# Mutations in a minibinder against a bacterial HNH endonuclease

The target was a bacterial HNH endonuclease.

Target sequence: MPEIKTVKEHIAWSYANLAGAHNAVEVGAKKYGRLQYMIRARLFKGLASGSMSVGSIYDDEKIKYKYPKSCCYCGSIERLNMDHLIPRNRGGLDHADNIVWACTSCNSSKRDQDVLSWLKKKNVVPSILLLRRYLKLVLRYCTELNILEFPLEEAYKLDLPFELKNLPYKLEDLGERALWVEPISSAEKLEAIKG

Starting binder sequence: DIEEDLDEVISALNAFAFYNLNEELAKKLMEFIDKFRKEKDSKKKAKIALAALKVFLEDEGPDEYIEEYVKIFEKYVKK

A model of the two together, with the target as the first chain:
């Protein structure tokens, strides 16, 4: 693990971890190996050495429409509404990248909590595509606040609409068998974990 | 063995393109990946992968692991 000192490095490392985890899912790896570690190291080097280029949000919107509509938190296909991933009353923008599908139950339960904190309380690992969108939003927010170069310990003291401590800065935090590209129902997740 | 190396490289290039180190590189990589996936002949697949790896190295700079695959595929293509 490289030395992580700044908010920028923390976000970059978390995003690189996500890419490694996504590759593991795509190739059917049972555990993280040389390939995932190489992908993480190379992406982190590229992100850390230049501008943080995590791609355009337009790509994430295209992905959203490639899959059947479902709750981005639990995978339910029932009673869906558009909702803000970072709540508006916490500074979330009315921007397409901050708009997700959420079922009525998840929306009511989450309210204006940080999504990662809320899912952690529910003992739910967020999907790869949810984490990807969330990390892009966190990056944008931190860029607009001009805090990317802040020491991470100082940034933890800030009142932000998200918890920097909850970003997946370790591959182990992403799990090995519980990860999904898109959200799936709790019943389907339980079956895949057993299998 | 060569097929395993080809599959590993393509999956890594796909990860780099999907996670967008920069949009121009990602677009180029996806074009190579699309060509690779349509090809059945292992030598032609290796030529495509080699071209993609060289574009990656030119844009992102030296990388010991990527250069290892370049050597493997260069040797294979010459057979």
């Amino acid at each position: 693990m490289p030395e992580i000192k700044t908010v920028k490095e923390h976000i970059a490392w978390s995003y690189a971890n996500l890419a490694g985890a996504h590759n593991a899912v795509e190739v059917g790896a049972k555990k993280y190996g040389r390939l995932q570690y190489m992908i993480r190291a190379r992406l982190f080097k590229g992100l850390a050495s230049g501008s943080m280029s995590v791609g355009s949000i337009y790509d994430d919107e295209k992905i959203k429409y490639k899959y059947p509509k479902s709750c981005c938190y639990c995978g339910s296909i029932e009673r869906l509404n558009m909702d803000h991933l970072i709540p508006r009353n916490r500074g979330g923008l009315d921007h397409a990248d901050n708009i997700v599908w959420a079922c009525t139950s998840c929306n009511s339960s989450k309210r204006d909590q940080d999504v990662l904190s809320w899912l952690k309380k529910k003992n739910v690992v967020p999907s790869i595509l949810l984490l990807r969108r969330y990390l892009k939003l966190v990056l944008r927010y931190c860029t607009e606040l001009n805090i990317l170069e802040f020491p991470l310990e100082e940034a933890y003291k800030l009142d932000l609409p998200f918890e920097l401590k909850n970003l997946p800065y370790k591959l182990e935090d992403l799990g090995e068998r519980a990860l999904w590209v898109e959200p799936i129902s709790s019943a389907e997740k339980l079956e895949a974990i057993k299998g | 063995d060569i097929e395993e190396d080809l599959d590993e490289v393509i999956s890594a290039l796909n990860a780099f393109a999907f996670y967008n180190l920069n949009e121009e590189l990602a677009k180029k990589l996806m074009e190579f990946i699309d060509k690779f996936r349509k090809e059945k002949d292992s030598k032609k697949k290796a030529k495509i992968a080699l071209a993609a790896l060289k574009v990656f190295l030119e844009d992102e700079g030296p990388d010991e692991y990527i250069e290892e695959y370049v050597k493997i595929f260069e040797k294979y293509v010459k057979k």

All structures and outcomes described here were predicted by computation and were not measured.

## Step 1: Phe16Ala, Asn20Arg and Glu60Arg

In the starting binder, Phe16 of helix 1 lay against target Met38, Ile39, Arg42 and Leu43. Loop residue Asn20 grazed target Ser53 and Asp59, and Glu60 of helix 3 hydrogen-bonded through its backbone to target Arg42. Replacing all three was computed to be highly unfavorable. No reliable binding mode emerged, possibly because alanine left the hydrophobic patch uncovered while Arg60 brought positive charge near target Arg42.

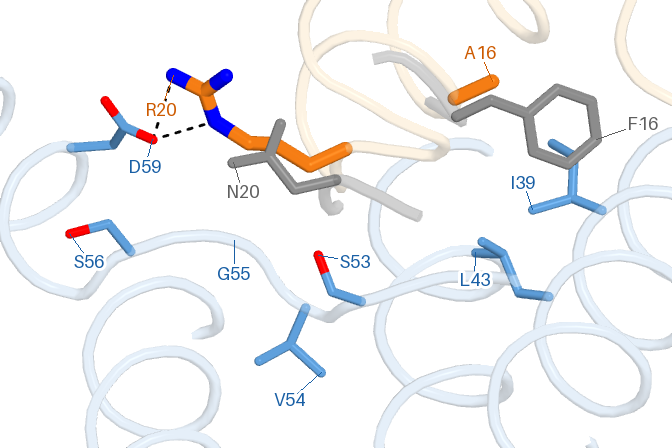
Asn20Arg and Phe16Ala with target Ile39, Leu43, Ser53 and Asp59, showing old side chains in gray, new ones in orange and target residues in blue. The close-ups each come from a single predicted structure, whose polar contacts are dashed; the discussion ignores those that don't recur across predictions.

## Step 2: Phe16Arg, Phe18Tyr and Glu23Asp

Besides Phe16, this step changed Phe18, which contacted target His22, Ile63, Leu129 and Arg132, and Glu23 of helix 2, which hydrogen-bonded to the backbone of target Ser56. Computed binding went down sharply. The binder could not be placed with confidence; arginine probably suited the greasy site beside target Arg42 poorly.

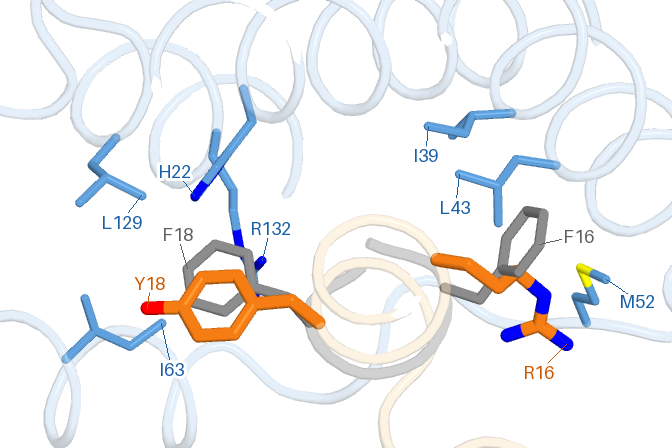
Phe18Tyr and Phe16Arg with target His22, Ile39, Leu43, Ile63, Leu129 and Arg132.

## Step 3: Phe16Asn, Leu21Ile and Phe56Ser

Phe16 was mutated along with loop residue Leu21, which touched target Leu47, and Phe56 of helix 3, which rested on target Arg42. The variant came out far behind in the prediction. In a shifted pose, Ile21 formed a backbone hydrogen bond with target Ser53 and Ser56 bonded to target Arg42. Asn16 made only glancing contact, so lost hydrophobic packing was a likely cause.

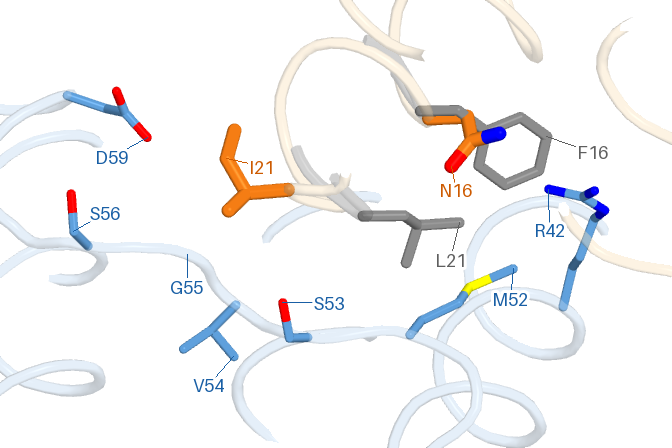
Leu21Ile and Phe16Asn with target Arg42, Met52, Ser53 and Asp59, the old binder overlaid on the new pose.

## Step 4: Ala15Thr, Phe18Pro and Tyr19His

In helix 1, Ala15 touched target Ile39, and Phe18 lay between target His22, Ile63, Leu129 and Arg132. Tyr19 contacted target Tyr15, Leu18, Ala19 and His22, hydrogen-bonding to the first and last. Computed binding was essentially unchanged, and the starting design remained the current lead. Thr15 kept its contact and Pro18 had no lasting partner. The binder moved, however, and His19 reached target Tyr15, Leu43, Met52, Ser53 and Val54, which may have offset the loss.

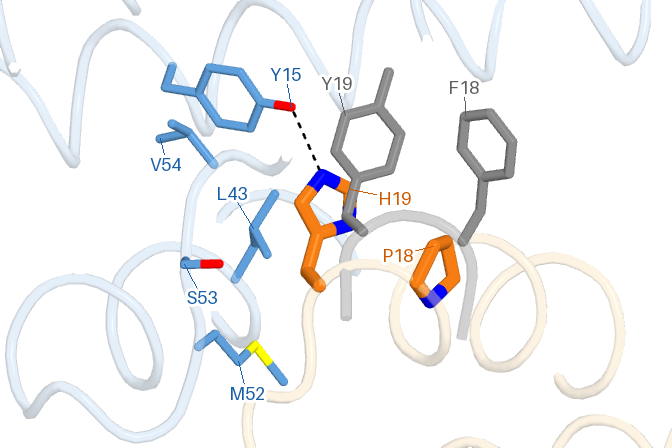
Tyr19His and Phe18Pro with target Tyr15, Leu43, Met52, Ser53 and Val54, the old binder overlaid on the new pose.

## Step 5: Phe16Tyr and Glu68Ala

Phe16 gained a hydroxyl on its packed ring, and Glu68 of helix 4, which brushed target Arg34, was shortened. This design was a poorer predicted binder. The pose shifted, Tyr16 kept target Ile39, Arg42 and Leu43 but lost Met38, and Ala68 had no consistent contact. The hydroxyl may have fitted badly in this largely nonpolar site.

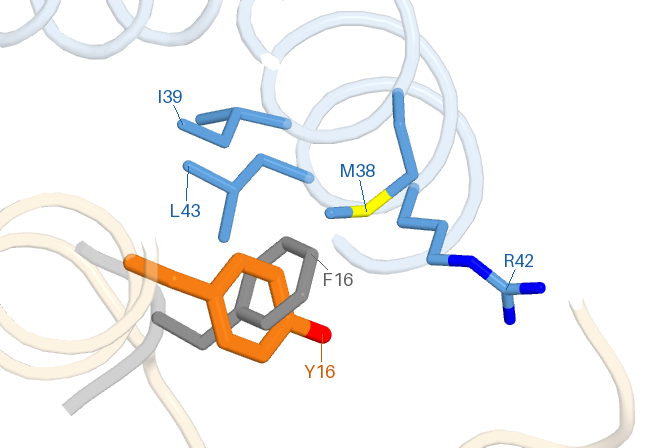
Phe16Tyr with target Met38, Ile39, Arg42 and Leu43.

## Step 6: Glu60Gln and Tyr65Asp

Glu60 had only its backbone bond to target Arg42, while Tyr65 of helix 4 leaned on target Arg34 and Met38. The double mutation was computed to be favorable and became the current lead. Gln60 kept the backbone bond, added hydrogen bonds to target Arg42 and Ser51, and touched target Met52; Asp65 still met target Met38. An amide able to both donate and accept hydrogen bonds probably helped, as may an acid near target Arg34.

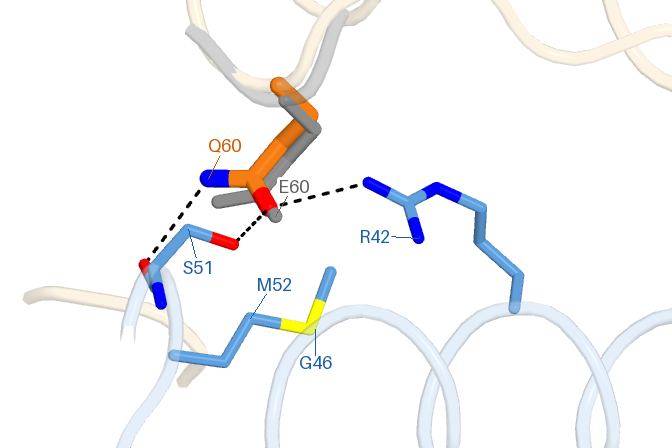
Glu60Gln with target Arg42, Gly46, Ser51 and Met52.

## Step 7: Phe16Arg, Ala26Val and Phe56Arg

In the current lead, Phe16 contacted target Ile39 and Arg42, Phe56 contacted target Arg42 and Met52, and Ala26 of helix 2 had no regular partner. The mutant was expected to be a much weaker binder. Its placement was uncertain, plausibly because two new positive charges flanked target Arg42.

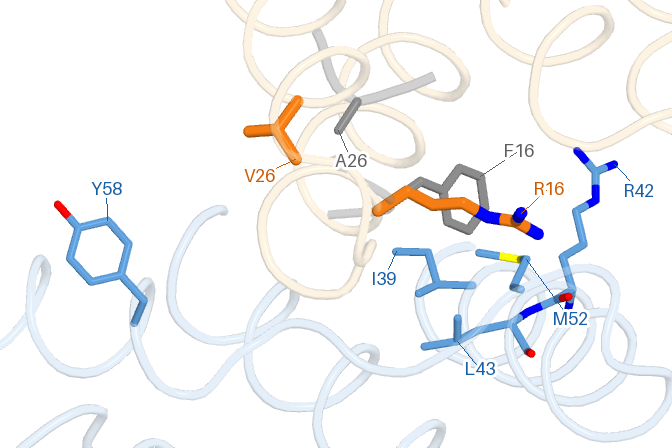
Phe16Arg and Ala26Val with target Ile39, Arg42, Leu43, Met52 and Tyr58.

## Step 8: Asp7Arg, Phe56Ser and Glu74Arg

Asp7 of helix 1 and Glu74 of helix 4 made no persistent target contact, whereas Phe56 covered target Arg42 and Met52. Computed binding went up, and all three mutations were carried forward. Neither new arginine engaged the target steadily. The pose shifted, with Ser56 hydrogen-bonding to target Arg42 through side chain and backbone, and binder Gly61 adding another backbone bond. Serine may have let this polar network form, although the charge changes could also have contributed.

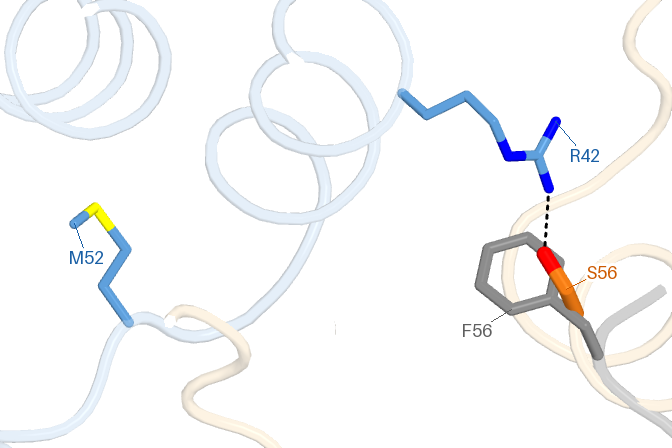
Phe56Ser with target Arg42 and Met52.

## Step 9: Tyr19His and Leu21Asn

Tyr19 sat among target Tyr15, Leu18, Ala19, His22 and Arg132, and Leu21 touched target Leu47 and Met52. The pair fell far behind the current lead in the prediction. His19 retained these neighbors and hydrogen-bonded to target Arg132, while Asn21 moved to target Val54 and Gly55. Elsewhere, binder Ala15 and Phe16 both lost target Ile39, suggesting that helix 1 was less well seated.

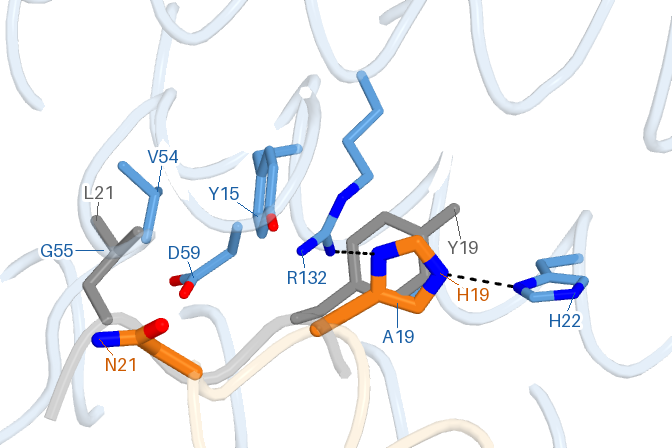
Tyr19His and Leu21Asn with target Tyr15, His22, Val54, Gly55 and Arg132.

## Step 10: Glu8Leu and Phe16Leu

Glu8 of helix 1 lay against target Leu35, and Phe16 against target Ile39, Arg42 and Leu43. With leucine at both sites, the design came out level in the prediction and was not retained. Leu8 switched to target Val27, and Leu16 preserved all three contacts. An aliphatic side chain apparently could stand in for the ring.

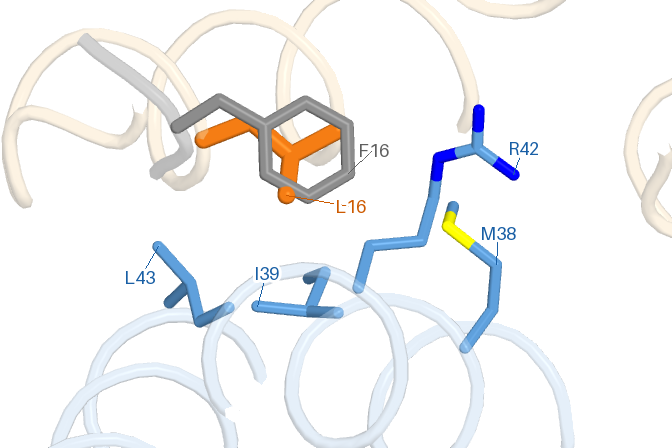
Phe16Leu with target Met38, Ile39, Arg42 and Leu43.

## Step 11: Phe16Asp and Asp65Tyr

Phe16 was exchanged for an acid. Asp65, which touched target Met38 and formed a salt bridge with target Arg34, reverted to tyrosine. A large drop in computed binding followed. In the shifted pose, Asp16 paired with target Arg42 but lost Ile39 and Leu43, and Tyr65 kept only target Met38. The new salt bridge seemingly could not repay the lost packing and the broken backbone bonds from binder Ser56 and Gly61 to target Arg42.

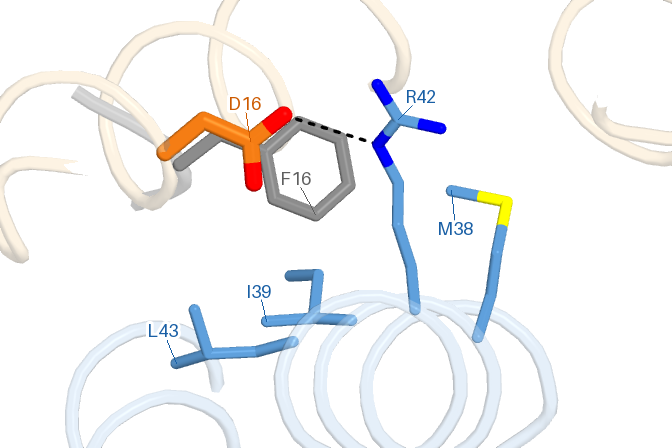
Phe16Asp with target Met38, Ile39, Arg42 and Leu43.

## Step 12: Tyr19His and Leu21Val

Tyr19, beside target Tyr15 and His22, again became histidine, and Leu21, on target Leu47 and Met52, was shortened. The result was a much poorer predicted binder. His19 kept most contacts but lost target Leu18, and Val21 only skimmed target Ser53. The two smaller side chains probably covered too little surface.

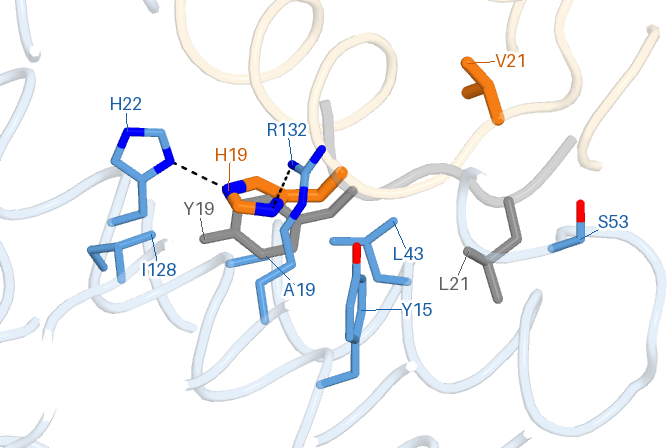
Tyr19His and Leu21Val with target Tyr15, Ala19, His22, Ser53 and Arg132.

## Step 13: Asn14His and Leu21Gln

Asn14 of helix 1 lightly touched target Glu26, and Leu21 contacted target Leu47 and Met52. These mutations were computed to be strongly unfavorable. His14 found no stable partner, while Gln21 bonded to the backbone of target Val54 and touched target Gly55 and Asp59. Binder Glu8, Ser11 and Ala15 lost their usual partners, so disturbance of helix 1 may have outweighed the new bond.

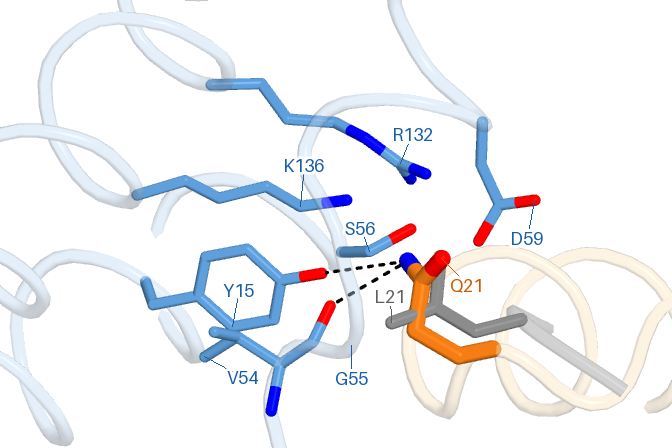
Leu21Gln with target Val54, Gly55, Ser56 and Asp59, the old binder overlaid on the new pose.

## Step 14: Ala15Phe, Phe18Gln and Ile66Gln

Ala15 touched target Ile39; Phe18 contacted target His22, Ile63, Leu129 and Arg132; and Ile66 of helix 4 rested on target Met38 and Arg42. The triple mutant was expected to be a far weaker binder. Phe15 additionally reached target His22, Asn23 and Glu26, but Gln18 kept only target Arg132 and Gln66 scarcely met target Arg42. Making two hydrophobic contacts polar likely cost more than the new ring supplied.

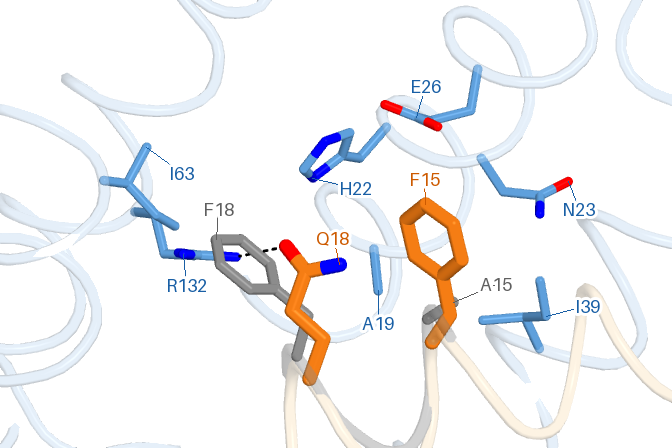
Phe18Gln and Ala15Phe with target His22, Asn23, Glu26, Ile39, Ile63 and Arg132.

## Step 15: Phe16Tyr and Gln60Phe

Phe16 contacted target Ile39, Arg42 and Leu43, whereas Gln60 now only grazed target Arg42. Computed binding went down. Phe60 lay against target Arg42 and bonded to it through the backbone, but Tyr16 and binder Ala15 both lost target Ile39. As in step 5, the added hydroxyl may have unsettled the packing.

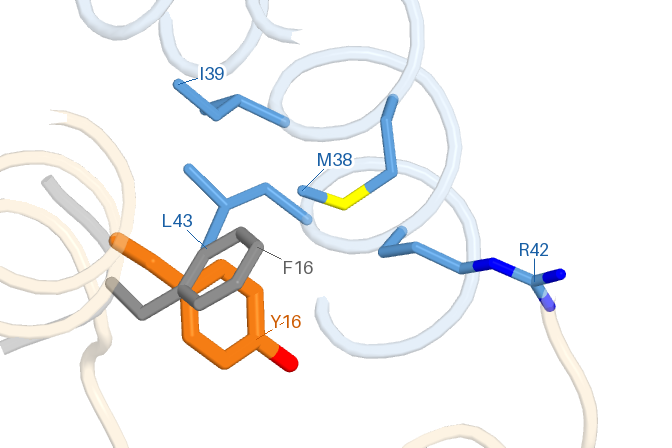
Phe16Tyr with target Met38, Ile39, Arg42 and Leu43.

## Step 16: Leu21Asn and Ile66Leu

Leu21 contacted target Leu47 and Met52, and Ile66 contacted target Met38 and Arg42. This variant came out ahead in the prediction and became the current lead. Leu66 kept both partners, while Asn21 formed a backbone hydrogen bond with target Ser53 and lay along that loop through target Ser56. Binder Phe16 and Asn20 also gained target Met52. Asn21 had fared badly alongside His19 in step 9, so any benefit from it probably depended on Tyr19 or Leu66.

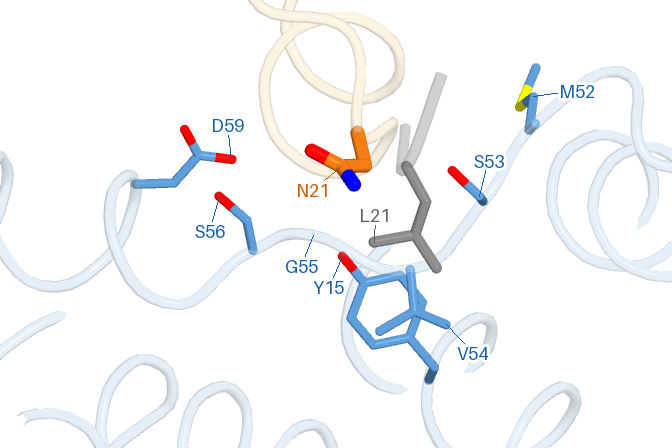
Leu21Asn with target Met52, Ser53, Val54, Gly55 and Ser56.

## Final design and target preferences

The best design, from step 16, carried Asp7Arg, Leu21Asn, Phe56Ser, Glu60Gln, Tyr65Asp, Ile66Leu and Glu74Arg. It was expected to be a much stronger binder than the starting design, and its interface was modelled with confidence.

Final binder sequence: DIEEDLREVISALNAFAFYNNNEELAKKLMEFIDKFRKEKDSKKKAKIALAALKVSLEDQGPDEDLEEYVKIFRKYVKK

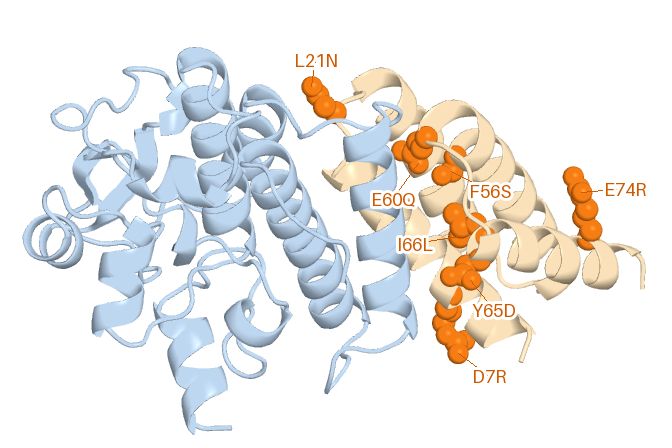
The final complex, with the target in pale blue, the binder in pale orange and side chains that differ from the start as orange spheres.

Because mutations came in groups, preferences at single positions were inferred. The predictions favored a nonpolar residue at binder position 16, phenylalanine or possibly leucine, against target Ile39 and Arg42. They also favored keeping Phe18 and Tyr19 around target His22 and Arg132, although one shifted pose tolerated losing both. Binder Ser56 and the Gly61 backbone supplied hydrogen bonds to target Arg42, Gln60 reached target Ser51 and Met52, and Asp65 and hydrophobic Leu66 met target Met38. With Tyr19 and Leu66 present, Asn21 suited the target loop from Ser53 to Ser56.

The predictions argued against alanine, tyrosine, or polar and charged residues at binder position 16, against new arginines beside target Arg42, and against trading hydrophobic packing for isolated polar contacts.